A minibinder against a CHRD domain-containing protein from Ilyomonas limi

Target sequence: MQKRPMTSLRSGIVLLSAFFCLSTACSKNDDDNNPPATNANFAASLSGSQETPPNAETGTGTLTATYDANSNKLSYTLTWTGLTGAPTAMHFHKGQVGEPGDVEIPIAGFTAAAAGTLTATATVDEDEEEDLMEGHFYVNIHTANYQAGEIRGQVLKQ

Starting binder, 64 residues: NKEIRADMEAAIEAYGFSEENRAEFEKRFDAFLKEHAGEGKRAKYDDFIPFLAKTIAEFKAQNQ

Structure prediction before any mutation:
Amino acid sequence: MQKRPMTSLRSGIVLLSAFFCLSTACSKNDDDNNPPATNANFAASLSGSQETPPNAETGTGTLTATYDANSNKLSYTLTWTGLTGAPTAMHFHKGQVGEPGDVEIPIAGFTAAAAGTLTATATVDEDEEEDLMEGHFYVNIHTANYQAGEIRGQVLKQ
Amino acid sequence: NKEIRADMEAAIEAYGFSEENRAEFEKRFDAFLKEHAGEGKRAKYDDFIPFLAKTIAEFKAQNQ
Repeated sequence: MQKRPMTSLRSGIVLLSAFFCLSTACSKNDDDNNPPATNANFAASLSGSQETPPNAETGTGTLTATYDANSNKLSYTLTWTGLTGAPTAMHFHKGQVGEPGDVEIPIAGFTAAAAGTLTATATVDEDEEEDLMEGHFYVNIHTANYQAGEIRGQVLKQ
Repeated sequence: NKEIRADMEAAIEAYGFSEENRAEFEKRFDAFLKEHAGEGKRAKYDDFIPFLAKTIAEFKAQNQ
């Protein structure tokens, strides 16, 4: 009534010598204006009228996101439809409404289609966290017809 | 330059380019970097985005 399939394997010694250089001198952090560790939700509504320069294309997109301040991870879902062609690239950019801005975080996992959806995560650093909370990021979708971007939208705290 | 490499990788995955086209993409990407990232400066996105779009278009045409 009892069976024990003992598949004994040879001596595979995986000696993972984890040398952790934890020279992080974690003395006390100052009580500056760092926000407490808390989740925050974000959304963006993308359109061509928000581009720099604005365009009259009718494609749209939506981003929804949750930020986990403990892990510094932004988890997001981006959808798009009605583009003039497949995306060539997508990014989070640092910039205010109406400003062209630098690429901060590349977005991967999109499909090569004029409509689609993706879910991904990004790790943000301390400066990016502040800019995110202040609404200084936008998400941008590039296409062959609009190399600087076909649709964009500010990422705003909800 | 790691951001524009991430864009190239994302495009390769999105468009499902063959191993041959991936190898050619890498070759063209290395040449782009050699031309545009000289003097210790990063390649500019304004230069990279047209390169990316053109390369995608050429590989799509080859796979038609």

The site on the target combined strand residues, including Thr88, His91, Val103 and Pro106, with loop residues such as Ala86, Pro87, Ala108, Phe110, Ala112 and Gln147. The binder met it with its first and third helices. All structures and effects described here are a structural model's predictions, plausible but never checked by measurement.

Along helix 1 of the starting binder, Glu3 and Ala6 rested on the target's Pro106, and Asp7 lay against His91 and hydrogen-bonded to it. Ala10 touched Ala108 and Phe110, Ala14 also met Phe110, and Tyr15 lay on Ala86 and Ala112 with a hydrogen bond to the Pro87 backbone. On helix 3, the binder's Tyr45 covered the target's His91 and Val103, while Ile49, Pro50 and Ala53 gathered around Gln147 and Ile56 leaned on Thr88. Each mutant carried one swap in the binder and was compared with the current lead, initially this starting design.

1. Ala53Tyr, on helix 3, was strongly disfavored by the calculation. The alanine had touched only the target's Gln147. Tyrosine kept that contact, reached Ala144 and Thr88, and hydrogen-bonded to Thr88. The added contacts did not account for the loss, though a ring this large may have kept the helix from seating comfortably.

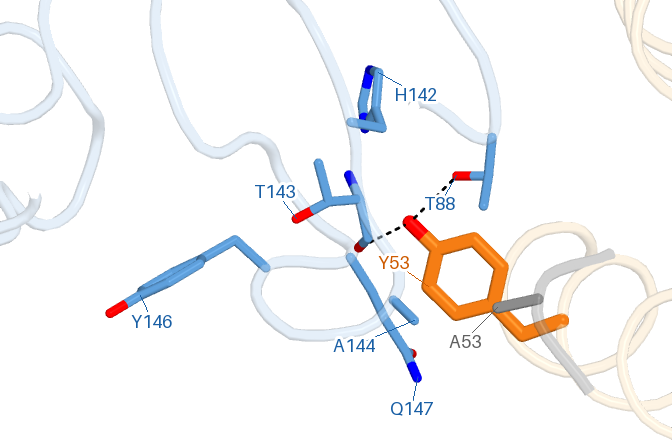
Ala53Tyr near the target's Thr88, Ala144 and Gln147, with the old side chain in gray, the new one in orange and target residues in blue. Dashes in these pictures mark polar contacts in a single prediction; the text follows the consensus of the predictions, so the two can differ.

2. Ala53Lys was a much poorer predicted binder. Lysine still met the target's Gln147, and it added contact with Ala144 and a hydrogen bond to that residue's backbone. Tyrosine and lysine share little besides length, so limited room seemed the likeliest problem, perhaps compounded here by partly burying a charge.

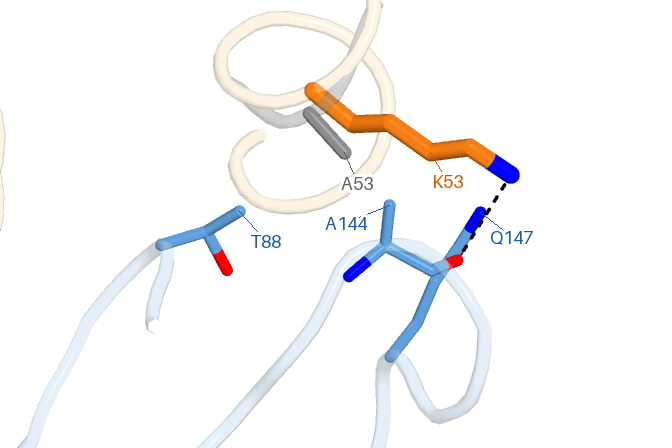
Ala53Lys with the target's Thr88, Ala144 and Gln147.

3. Tyr15Phe, on helix 1, was predicted to diminish binding sharply. The ring stayed against the target's Ala86 and Ala112, but the hydrogen bond to the Pro87 backbone went with the hydroxyl. Since the two side chains differ only in that group, the bond probably did much to fix this end of the helix on the target loop.

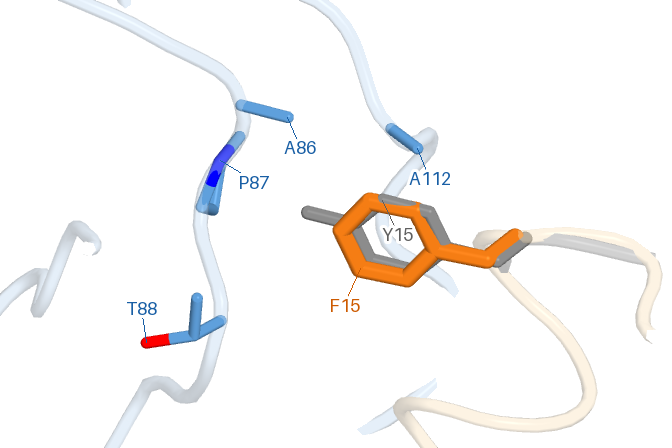
Tyr15Phe beside the target's Ala86, Pro87 and Ala112.

4. The Ala11Gly mutant was expected to be a weaker binder. Ala11, on helix 1, had only grazed the target's Thr88 and Phe110, and glycine retained just the faint contact with Phe110. The methyl group may have filled a small gap, and glycine's poor helix propensity could have added to the cost.

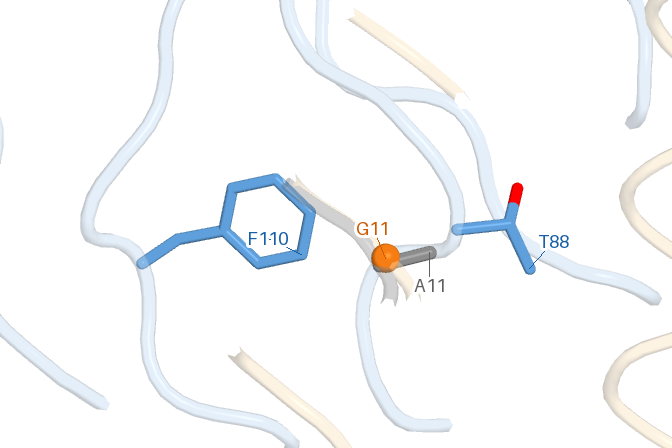
Ala11Gly next to the target's Thr88 and Phe110.

5. Ile49Met, on helix 3, was predicted to boost binding. Isoleucine had rested on the target's Gln147, whereas methionine lay against His142, and the binder's Leu52 now settled onto the target's Thr88. An unbranched, flexible side chain can adapt to a histidine ring, and it may also have let the helix sit more snugly. This mutant became the current lead.

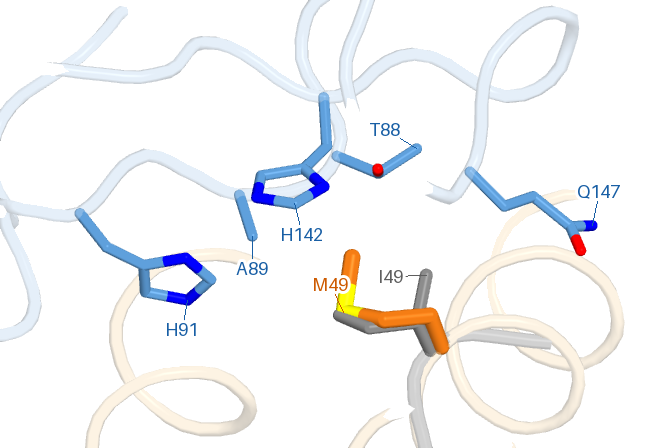
Ile49Met among the target's Thr88, His91, His142 and Gln147.

6. Ile56Val, farther along helix 3, left predicted binding essentially unchanged. Valine, one carbon shorter, only brushed the target's Thr88, where isoleucine had made proper contact. That contact apparently contributed little, and the current lead kept Ile56.

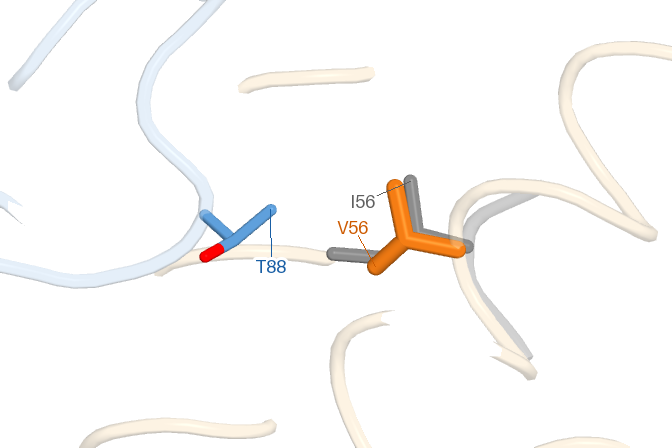
Ile56Val and the target's Thr88.

7. Ala14Leu, on helix 1, was heavily disfavored by the calculation. Alanine had sat against the target's Phe110, but the leucine mutant could not be placed reliably on the target, so its contacts were uncertain. Leucine often pairs well with an aromatic ring, yet here the helix probably ran too close to leave space for it.

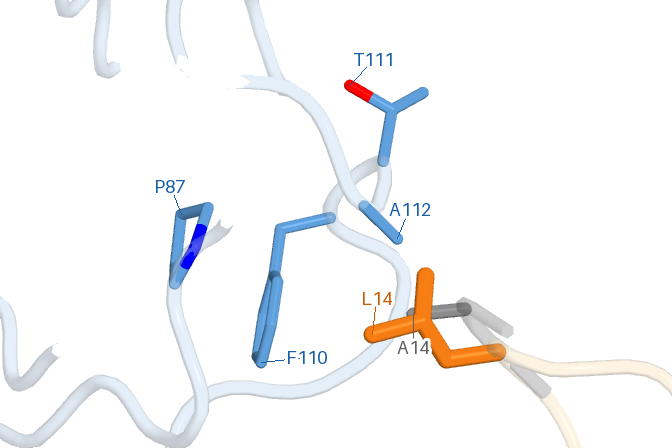
Ala14Leu near the target's Pro87, Phe110 and Ala112.

8. With Ala14Tyr, the binder was expected to be far weaker. Alanine's contact with the target's Phe110 again gave way to an uncertain arrangement of the complex, with no dependable sign of ring stacking. Aliphatic and aromatic replacements had fared alike, which pointed to size as the obstacle.

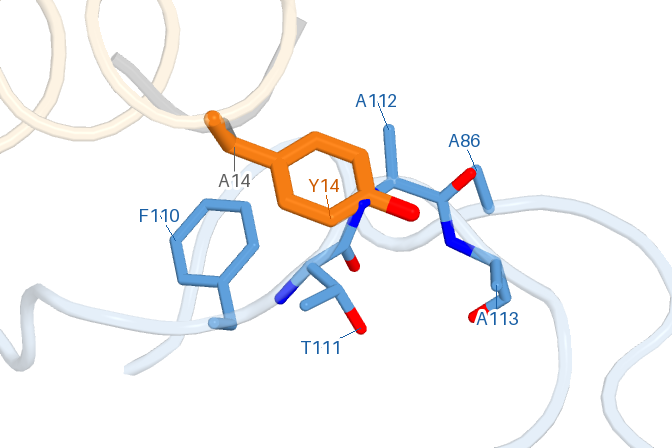
Ala14Tyr laid onto the earlier design's pose, with the target's Ala86, Phe110 and Ala112.

9. Leu52Ser, on helix 3, gave a much poorer predicted binder. Leucine had lain on the target's Thr88 since the Met49 swap, and serine made no lasting contact with the target. A small polar group presumably could not cover the threonine's methyl as leucine did, and losing a large hydrophobic residue may also have loosened the binder's own helices.

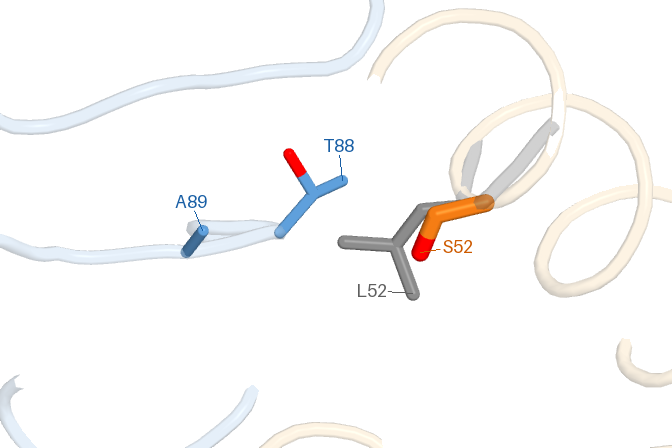
Leu52Ser opposite the target's Thr88 and Ala89.

10. Ala11Gln was predicted to diminish binding substantially. Where alanine had skimmed the target's Thr88 and Phe110, glutamine pressed on both and hydrogen-bonded to the backbones of Pro87 and Thr88. Its neighbors on the binder paid for this: Ala14 left Phe110, and Tyr15 lost both its contact with Ala86 and its bond to Pro87. The longer side chain seemed to have displaced more valuable interactions than it supplied.

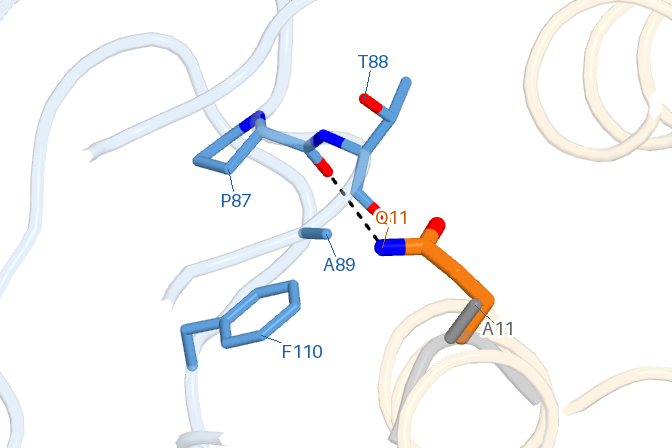
Ala11Gln with the target's Pro87, Thr88 and Phe110.

11. The calculation strongly disfavored Asp7Ala, on helix 1. Aspartate had lain against the target's His91 and hydrogen-bonded to it, a natural pairing of carboxylate and imidazole. With alanine, the model found no trustworthy position for the binder, suggesting that this polar interaction helped hold the whole helix in register.

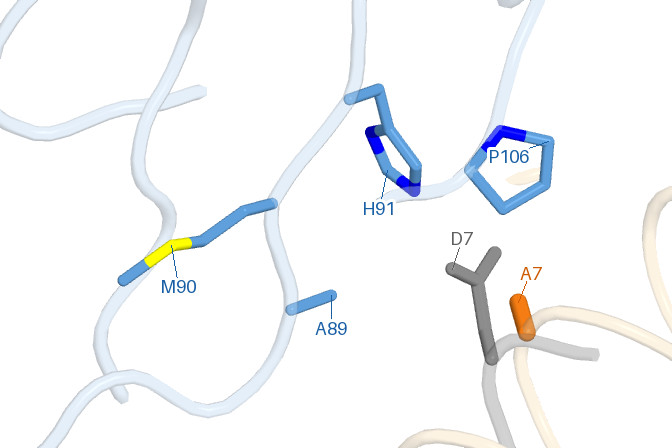
Asp7Ala laid onto the earlier design's pose, with the target's Met90, His91 and Pro106.

12. The Ala6Phe mutant was expected to be a much weaker binder. Ala6 had rested on the target's Pro106, and with phenylalanine the docking became too uncertain to assign contacts. Aromatic rings often stack on proline, but this broad, rigid one may have had no suitable orientation so near the start of helix 1.

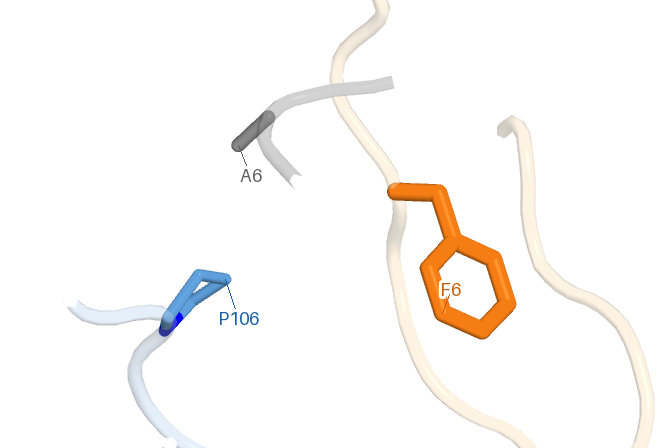
Ala6Phe laid onto the earlier design's pose, beside the target's Pro106.

13. Ala53Ser was neither favored nor disfavored by the calculation. Serine touched the target's Gln147 just as alanine had. Set beside the tyrosine and lysine mutants, this suggested that the position accepted some polarity provided the side chain stayed small. Ala53 remained in the current lead.

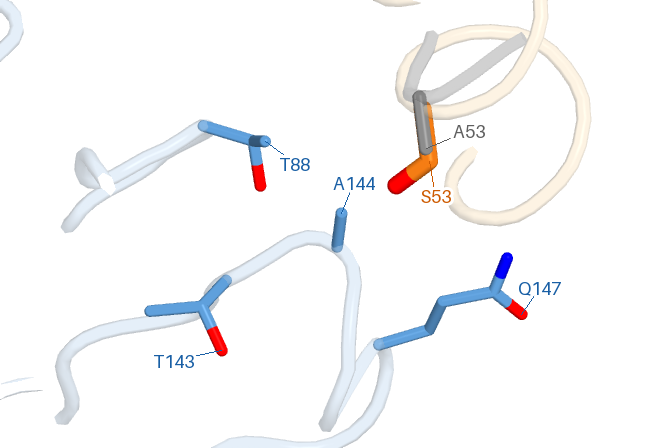
Ala53Ser near the target's Thr88, Ala144 and Gln147.

14. Ala11Thr produced a far poorer predicted binder. Threonine replaced alanine's glancing contacts with a hydrogen bond to the backbone of the target's Thr88, while the binder's Ala10 came away from Phe110. As with glutamine, a new bond came at the expense of neighboring packing. Glycine had also lost ground, so alanine appeared to be about the size this space allowed.

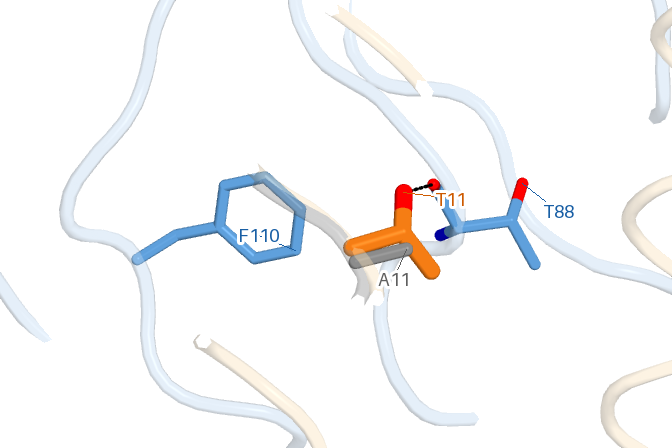
Ala11Thr alongside the target's Thr88 and Phe110.

15. Asn21Gln, on helix 2, was favored by the calculation. Neither side chain made a persistent contact with the target, so the interface offered no explanation. Glutamine generally suits a helix better than asparagine and might have steadied the binder's fold, though that was only an inference. The swap joined Met49 in the current lead.

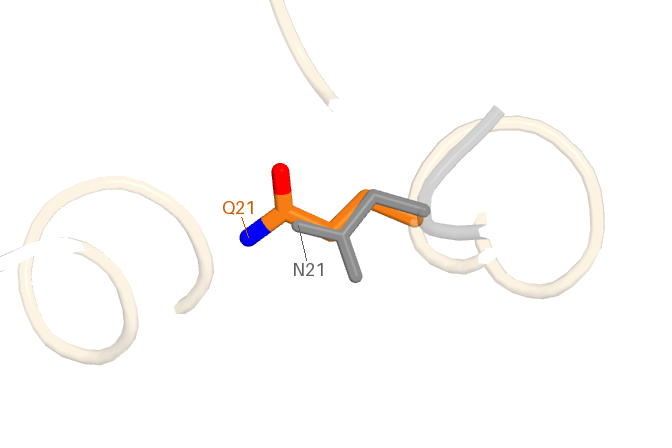
Ile-free view is not implied here, only Asn21Gln, with no target residue close enough to be drawn.

16. Ile56Val, now in the Gln21 background, made no appreciable difference to predicted binding. This time valine lost steady contact with the target's Thr88 altogether, and the binder's Tyr15 gained a hydrogen bond to the backbone of the target's Ala86. The result again suggested that little depended on the Ile56 contact, and the swap was not carried forward.

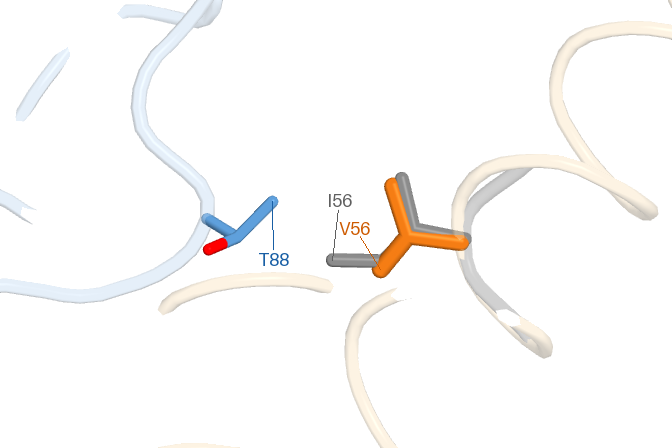
Ile56Val facing the target's Thr88.

17. The Ala6Glu mutant was expected to bind about as well as the current lead. Glutamate lay on the target's Pro106, as alanine had. Unlike phenylalanine, it could plausibly offer its methylenes to the proline while bending its charged end toward solvent, so shape seemed to matter more than length. Ala6 was retained.

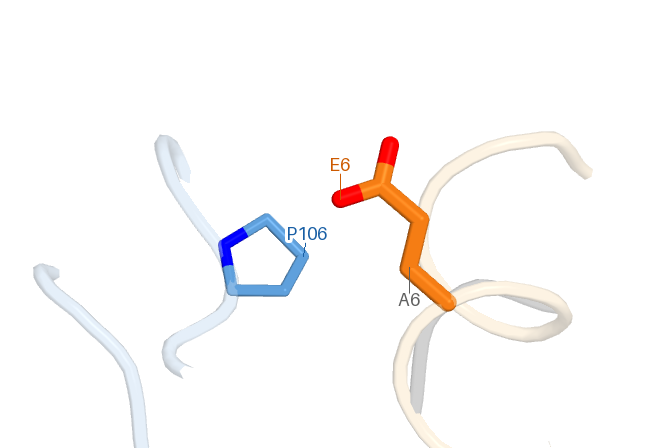
Ala6Glu next to the target's Pro106.

18. Tyr15Leu was predicted to diminish binding greatly. Leucine kept the contact with the target's Ala112 but lost both Ala86 and the hydrogen bond to the Pro87 backbone. Together with the phenylalanine mutant, this implied that hydrophobic bulk was not enough, and that the loop called for a hydroxyl held at tyrosine's reach.

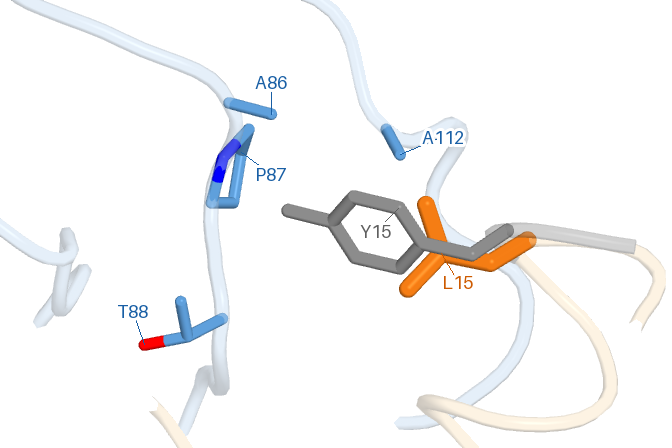
Tyr15Leu with the target's Ala86, Pro87 and Ala112.

19. Asp7Tyr was a far poorer predicted binder. In place of aspartate's close, hydrogen-bonded fit against the target's His91, there was no reliably modelled complex. Tyrosine can form hydrogen bonds, but it is uncharged and much longer. Both a smaller and a larger replacement had lost heavily, which argued for a specific need for the short carboxylate.

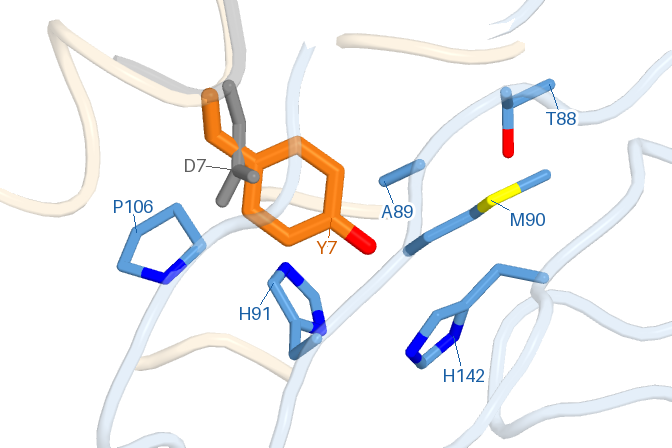
Asp7Tyr laid onto the earlier design's pose, with the target's His91, Pro106 and His142.

The best design overall carried Ile49Met and Asn21Gln: NKEIRADMEAAIEAYGFSEEQRAEFEKRFDAFLKEHAGEGKRAKYDDFMPFLAKTIAEFKAQNQ

It was a much better predicted binder than the starting design, and its interface was modelled with confidence. The original contacts were all present, with the binder's Met49 touching the target's His142 as well as Gln147, and Leu52 lying on Thr88.

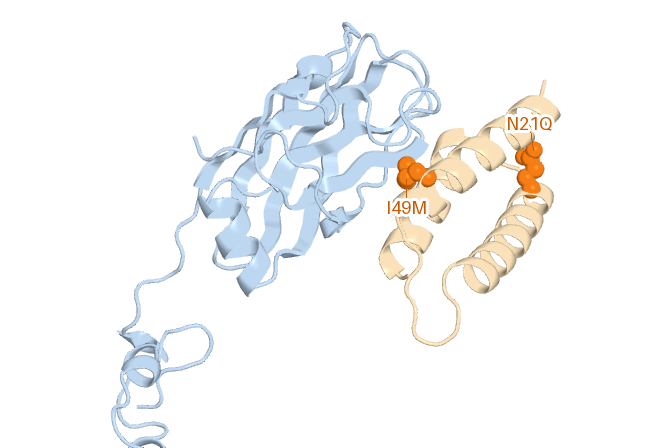
The whole final complex, with the target in pale blue, the binder in pale orange and the side chains that differ from the start as orange spheres.

For this target, the predictions favored two polar anchors on helix 1 of the binder: an aspartate at position 7 for the target's His91, and a tyrosine at position 15 that lay on Ala86 and Ala112 and bonded to the Pro87 backbone. Between them, they favored alanine at positions 11 and 14, where the helix passed close to Phe110. Position 6 accepted alanine or glutamate against Pro106, but not phenylalanine.

On helix 3, they favored a flexible methionine at position 49 toward the target's His142 and Gln147, a hydrophobic leucine at 52 over Thr88, and a small residue, alanine or serine, at 53. Position 56 tolerated isoleucine or valine, and away from the interface glutamine was preferred to asparagine at 21. The binder's Glu3, Ala10, Tyr45 and Pro50 also made contacts but were never varied, so their requirements remained open.

The changes to avoid, according to the predictions, were replacing either anchor, shrinking Leu52 to serine, putting glycine at 11, and adding bulk at 11, 14 or 53. Even when larger side chains at 11 and 53 made new hydrogen bonds, the calculation preferred the compact residues that appeared to let both helices lie close to the target.